# Minibinder variants against bacterial D-aminoacyl-tRNA deacylase

Target, bacterial D-aminoacyl-tRNA deacylase: MRAVIQRVKRASVEVEENTIGKIGYGLLILLGIEAEDTDEDFEYIYKKTTNLRIFDDENGVMNLSIKDINGEILVVSQFTLYGDVRKGNRPSYVRAAKFDSGINFYNKFIEKLKEDSIKVESGKYGADMDVEFLNHGPVTILLDSRKEF

Starting minibinder: GDPRRMMVVVSDKMKAARVIAAITQVDGLEMMRIGVRRGEPVKIILTGLTPRARAAVEEIFRRQ

Predicted structure:
């Protein structure tokens, strides 16, 4: 499981020219879910994301997490793959399982943020999206639960 | 085209993440827009580029 974590002043996501998620000060998370991802991969990405100390304290030191600042999170699925039906010219149960597994982890990520009292907005899993954001800093963190970055 | 606007197209999803990370560290680059399309390369649109920021992004893209 991979994530691009972008510190933002604001971010939004559009589907079919409609804004479906919008945040202010916080994090844009581009979440990549792979077929072989497990709960262990999820927990690694989730815990790292919510515990990252990348927000400035009163002394200008990056010592605060998203929770410490009561910041907002926009979660967008990126790098998630469906199986390409055109390659095989037949439906694939492997693709359906991957899609179902991917959407489950995506929804779990959003629900766990809500359970942790973090304001969360989201894109639409598997949809064509336009994501717009204003960088803060900038600060960008790449996470890979398999350490392949 | 507009020298203050640039579009970067990245076909490898692993490379797209690294390119995004590198571009966001360019001084004076503030606004980004990412087009996510199933089965298509990632498109990154940058606006409000200074000549210095544009040159920095072009170098990052050339090295990828």
């Amino acid at each position: 499981m991979r994530a691009v974590i972008q510190r933002v002043k604001r971010a939004s996501v559009e589907v079919e020219e409609n804004t479906i998620g919008k945040i202010g000060y916080g994090l844009l998370i581009l979440l990549g879910i792979e077929a072989e991802d497990t709960d262990e991969d999820f927990e690694y990405i989730y815990k790292k994301t919510t515990n990252l100390r990348i927000f400035d304290d009163e002394n200008g030191v990056m010592n605060l997490s998203i929770k410490d600042i009561n910041g907002e999170i926009l979660v967008v699925s990126q790098f998630t793959l469906y199986g390409d039906v055109r390659k095989g010219n037949r439906p694939s149960y492997v693709r359906a399982a991957k899609f179902d597994s991917g959407i489950n982890f995506y929804n779990k990520f959003i629900e766990k943020l809500k359970e942790d009292s973090i304001k969360v907005e989201s894109g639409k899993y598997g949809a064509d999206m336009d994501v717009e954001f204003l960088n803060h800093g900038p600060v960008t963190i790449l996470l890979d639960s398999r350490k392949e970055f | 085209g507009d020298p203050r606007r640039m579009m970067v197209v990245v076909s490898d999803k692993m490379k797209a993440a690294r390119v995004i990370a590198a571009i966001t560290q360019v001084d004076g680059l503030e606004m980004m827009r990412i087009g996510v399309r199933r089965g298509e390369p990632v498109k990154i649109i940058l606006t409000g580029l200074t000549p210095r920021a544009r040159a920095a992004v072009e170098e990052i893209f050339r090295r990828q």

All structures and binding effects described here were computed rather than measured, so even the plausible ones remain predictions.

## Round 1: R18V and Q25I

Both swaps lay in binder helix 1, where R18 had grazed target L142 and F149, and Q25 had just reached target P138. The variant ranked far worse than the starting design and was dropped. It could not be placed reliably on the target, and the faint original contacts did not explain the loss. Valine and isoleucine are β-branched and may have strained the helix.

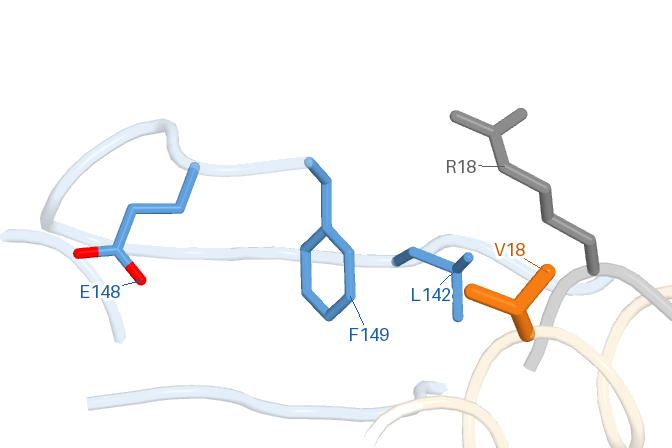
R18V, with the old side chain in gray, the new one in orange, and target L142, E148 and F149 in blue. Here and below, any dashes link polar atoms that lie close in one sampled model; only those that persist from model to model count as bonds in the text.

## Round 2: A16M and R33L

Binder A16, in helix 1, had brushed target F79, while R33, in strand 2, had formed salt bridges with target E14 and D130. The calculation strongly disfavored the pair relative to the start. No dependable pose emerged. Leucine cannot pair with acidic side chains, a likely cost, although the bulkier residue at position 16 may also have contributed.

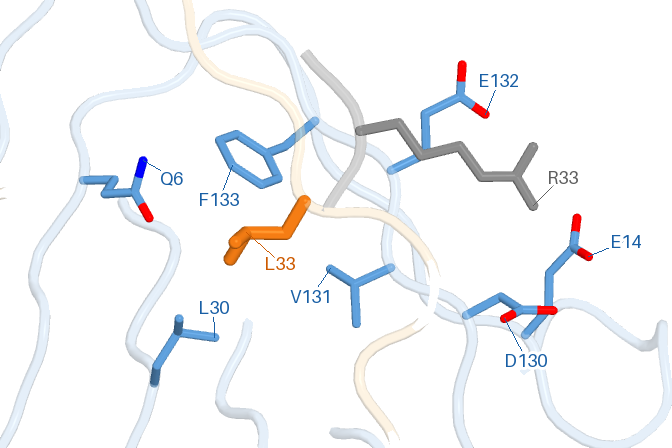
R33L, shown with target residues including E14, D130 and E132.

## Round 3: M14W and R37K

In binder helix 1, M14 had rested against target R2 and F149. Binder loop residue R37 had contacted target D128, hydrogen-bonded to the M129 backbone and formed a salt bridge with D130. This variant was expected to be a weaker binder than the start. Its placement was uncertain. Tryptophan may have been too large, or lysine may have kept the charge without matching arginine's hydrogen-bonding reach.

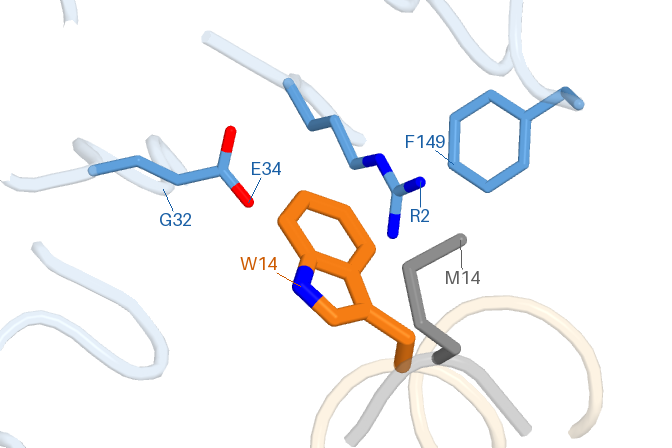
M14W with target R2, G32, E34 and F149.

## Round 4: E30G and R33W

On binder strand 2, E30 had paired backbone to backbone with target N135, and R33 had engaged target E14 and D130. Against the start, the result ranked far worse. There was no trustworthy model of the new contacts. Glycine could have loosened the strand, and tryptophan removed a charge suited to the acidic surface opposite.

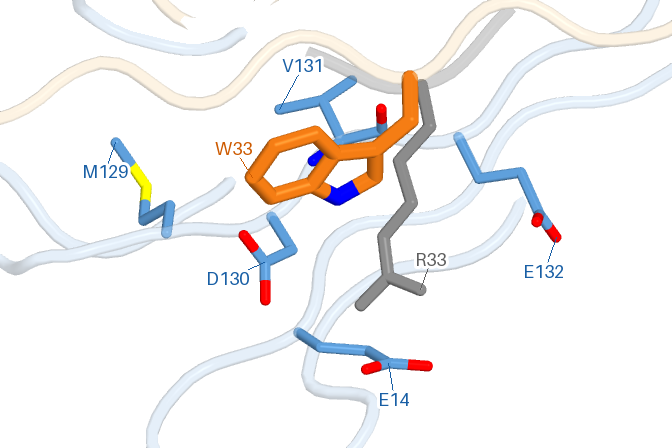
R33W laid onto the earlier design's pose, near target E14, D130 and E132.

## Round 5: M31R

Binder M31, in strand 2, had lain across target E132, F133 and L134. Arginine ranked worse, leaving the start as the best design so far. The variant settled into no clear pose. Although it offered a possible partner for target E132, a charged group was probably a poor substitute for methionine against the nonpolar L134.

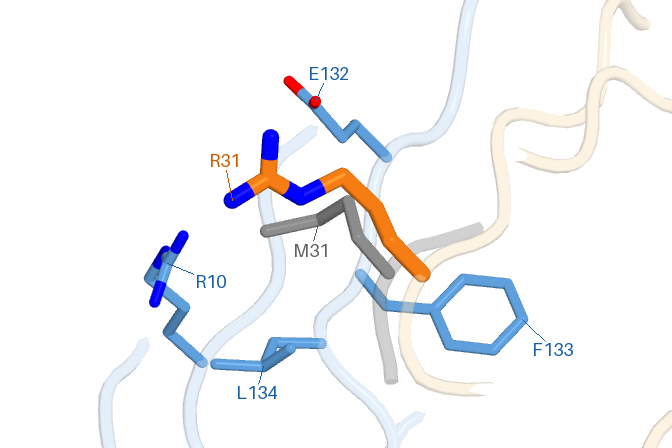
M31R with target R10, E132, F133 and L134.

## Round 6: L29I and M31R

Binder loop residue L29, in marginal contact with target N135, was swapped together with M31, the neighbor of target E132 through L134. A much weaker binder than the start was predicted. Again the complex was too uncertain to read. Arginine had already been unfavorable alone, and the steeper drop suggested that isoleucine offered no rescue and perhaps added a cost in this setting.

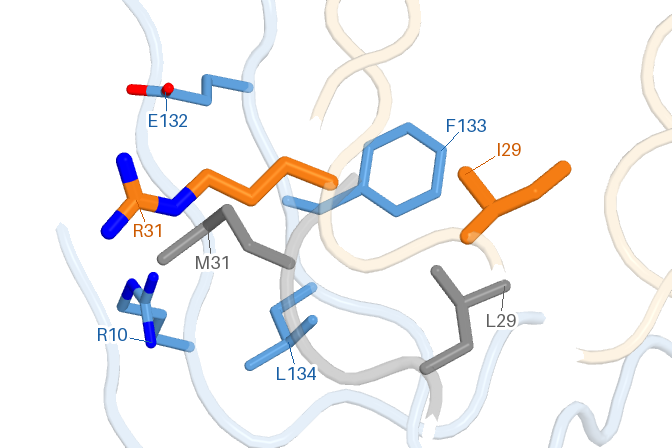
M31R and L29I, shown with target R10, E132, F133 and L134.

## Round 7: A17E

The small A17 of binder helix 1 had sat against target F79. The calculation favored glutamate over the start, and this variant became the best design so far.

E17 contacted target Q78 and F79 and hydrogen-bonded to the F79 backbone. Elsewhere, binder K13 gained contact with target Y82, binder I20 with target F79, and binder T24 with target F133, while binder M14 lost target R2. The longer, polar side chain probably helped seat the helix through a hydrogen bond that alanine's methyl group could not make.

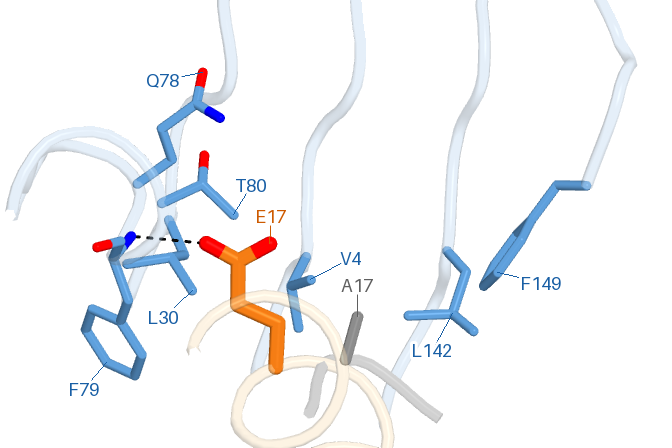
A17E among target residues including Q78, F79 and T80.

## Round 8: T24N

In binder helix 1, T24 had hydrogen-bonded to target Q6 and T140, leaned on Q6 and F133, and shared a backbone-mediated hydrogen bond with N135. Asparagine ranked far worse than the A17E design and was not kept. With no reliable pose, the cause stayed tentative: the amide may have matched neither threonine's hydroxyl geometry nor its nonpolar contact with target F133.

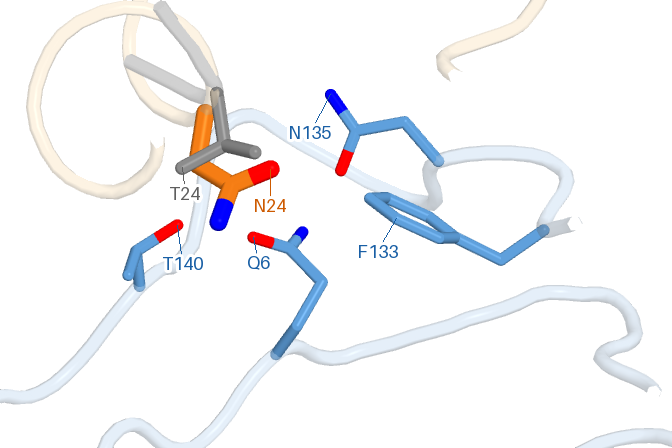
T24N overlaid on the earlier design's pose, with target Q6, F133, N135 and T140.

## Round 9: T24M and L29I

These swaps replaced binder T24, with its hydrogen bonds to target Q6 and T140, and binder L29, at the fringe of target N135. The variant was expected to be a much stronger binder than the A17E design, and both swaps were carried forward.

M24 nestled against target V4, Q6, L30 and F133, with backbone-mediated hydrogen bonds to Q6 and T140, and I29 made one to target N135. Binder Q25 and D27 picked up target T140 and P138, respectively. Binder K13 lost its packing against target F79 and Y82, as did binder M31 against target F133. Methionine's reach into a largely hydrophobic pocket was a plausible explanation, though this round did not separate the swaps.

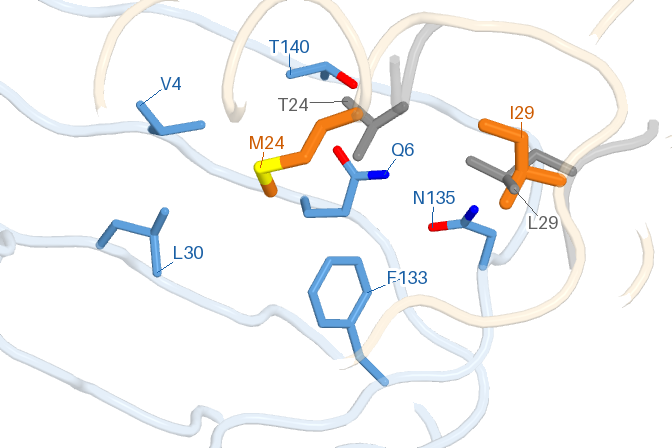
T24M and L29I with target V4, Q6, L30, F133, N135 and T140.

## Round 10: A21I and M32L

A21, in binder helix 1, had only skimmed target V4 and L142. M32, in binder strand 2, had met target F133 through both backbone pairing and packing. The combination ranked better than the round 9 design and replaced it as the best design so far.

I21 fitted against target V4, L142 and F149, while L32 preserved methionine's contacts. Fuller coverage of that nonpolar patch may have driven the gain, but a contribution from leucine could not be excluded.

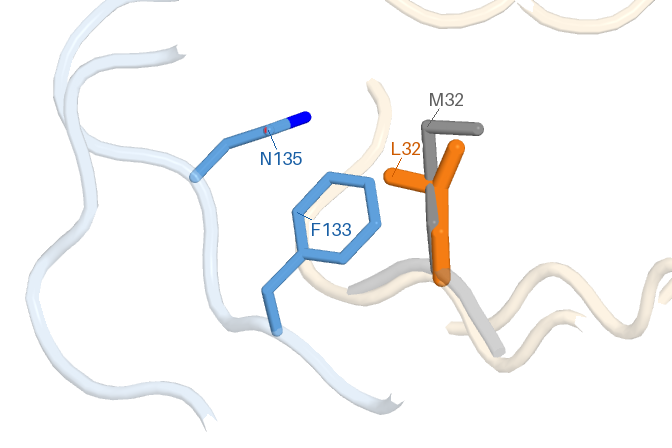
M32L beside target F133 and N135.

## Round 11: M24S

Binder M24 had occupied the pocket lined by target V4, Q6, L30 and F133. Serine was heavily disfavored relative to the round 10 design. S24 retained only a backbone-mediated hydrogen bond to target T140. Binder Q25 also lost its contact with T140, although binder V36 gained one with target M129. As a lone swap, this was the clearest sign that filling the pocket mattered.

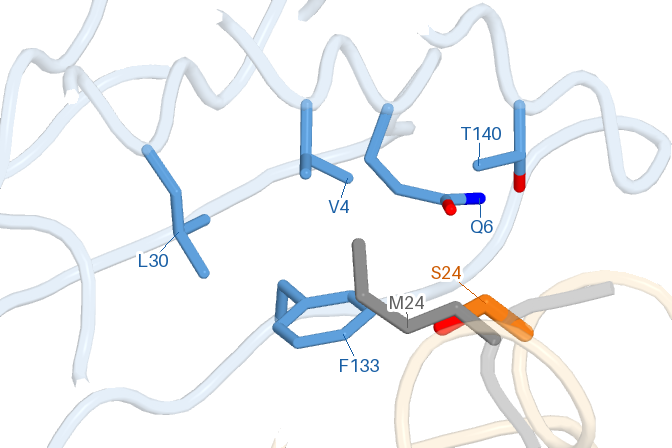
M24S with target V4, Q6, L30, F133 and T140.

## Round 12: K13P

Binder K13, in helix 1, had by now only a glancing contact with target T80. The ranking was essentially unchanged, so the round 10 design was retained. P13 touched T80 just as lightly. Proline often disrupts helices, but this peripheral site toward the helix's beginning apparently tolerated it.

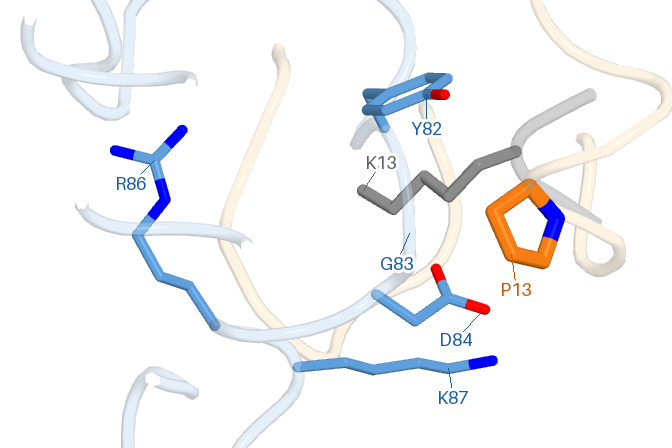
K13P with target Y82, G83, D84, R86 and K87.

## Round 13: E30K and R33E

Both swaps reversed charges on binder strand 2. E30 had contacted target L134 and paired with the N135 backbone, while R33 had formed salt bridges with target E14, D130 and E132. Predicted binding was far weaker than for the best design so far. No convincing pose was obtained. Repulsion between binder E33 and the acidic patch was a likely cause, consistent with rounds 2 and 4, although R33 was never changed alone.

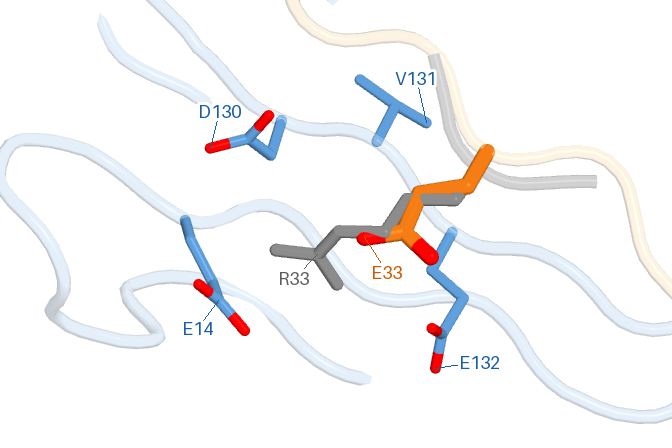
R33E placed on the earlier design's pose, with target E14, D130, V131 and E132.

## Round 14: D27P

Binder loop residue D27 had rested on target P138. The calculation had no real preference between proline and the best design so far, and aspartate stayed. P27 made only slight contact with P138, suggesting that close packing there contributed little.

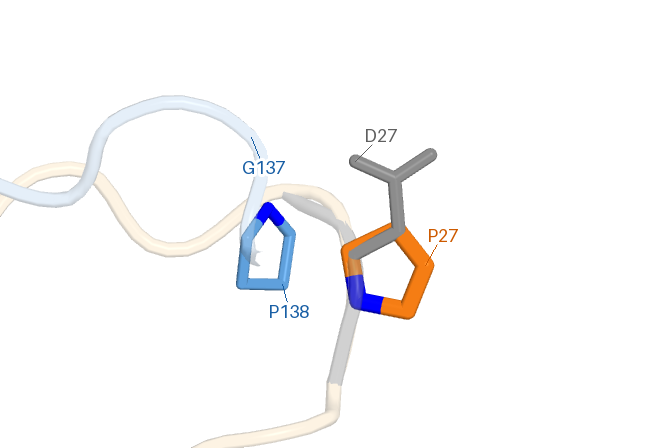
D27P next to target G137 and P138.

## Round 15: G39Y

G39, in a binder loop, had made no lasting contact with the target. Tyrosine ranked about level with the best design so far and was not adopted. Y39 found no consistent partner either, which probably explained why the added ring made little difference.

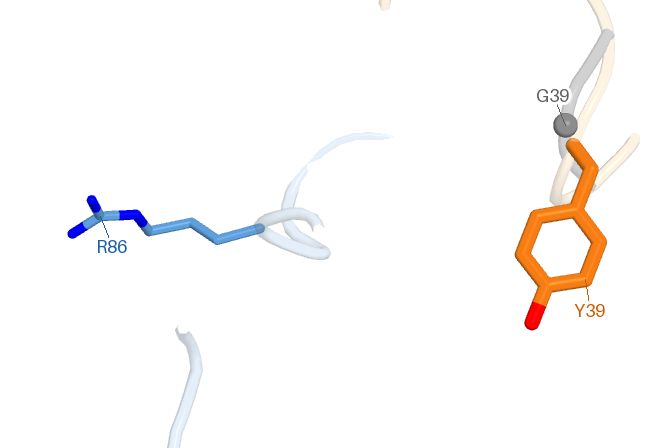
G39Y with target R86.

## Round 16: M24V and M31A

Binder M24 had reached target V4, Q6, L30 and F133 from the helix, and binder M31 had covered target E132 and L134 from the strand. The pair ranked worse than the best design so far and was set aside. V24 touched target F133 and T140 and kept the backbone-mediated bond to T140, but no longer reached V4, Q6 or L30. A31 held only target L134. Either shortened side chain could have cost useful packing.

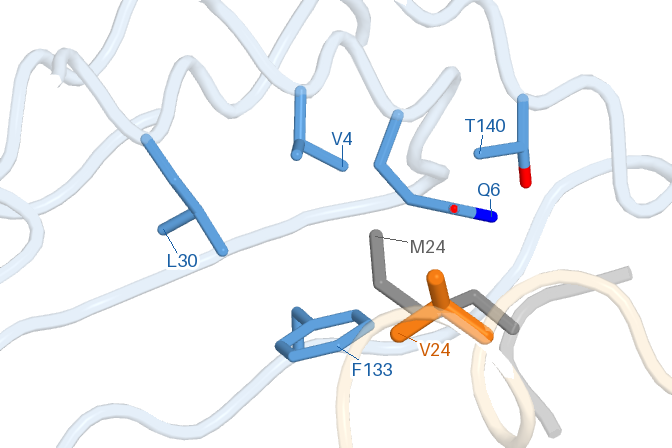
M24V with target V4, Q6, L30, F133 and T140.

## Final design

The round 10 design was the best overall. It carried A17E, A21I, T24M, L29I and M32L, ranked far better than the start, and had a confidently predicted interface.

Final sequence: GDPRRMMVVVSDKMKAERVIIAIMQVDGIEMLRIGVRRGEPVKIILTGLTPRARAAVEEIFRRQ

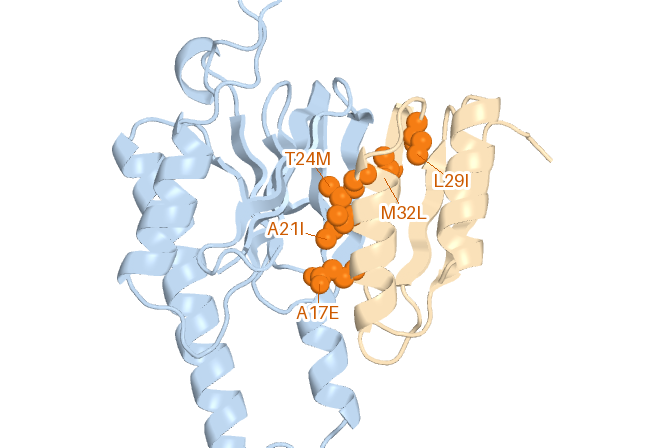
The whole final complex, with the target in pale blue, the binder in pale orange, and side chains that differ from the start as orange spheres.

## What this target wants from a binder

The predictions favored a helix covering the target's nonpolar surface. Binder position 24 did best with a long, flexible hydrophobic side chain, methionine, reaching target V4, L30 and F133. Glutamate was preferred to alanine at 17, where it hydrogen-bonded to target Q78 in the final model. Binder I20 covered target F79, and binder I21, favored together with L32, covered target V4, L142 and F149.

Alongside the helix, binder strand residues 30, 32, 34 and 36 paired with the backbones of target N135, F133, V131 and M129. The favored design had nonpolar side chains at 31, 32, 34 and 36, and arginines at 33 and 37 facing the target's acidic patch around D130.

The calculation disfavored small polar residues at binder position 24 and arginine at 31, as well as every paired swap that removed R33. The swaps tried at peripheral positions 13, 27 and 39 made little predicted difference.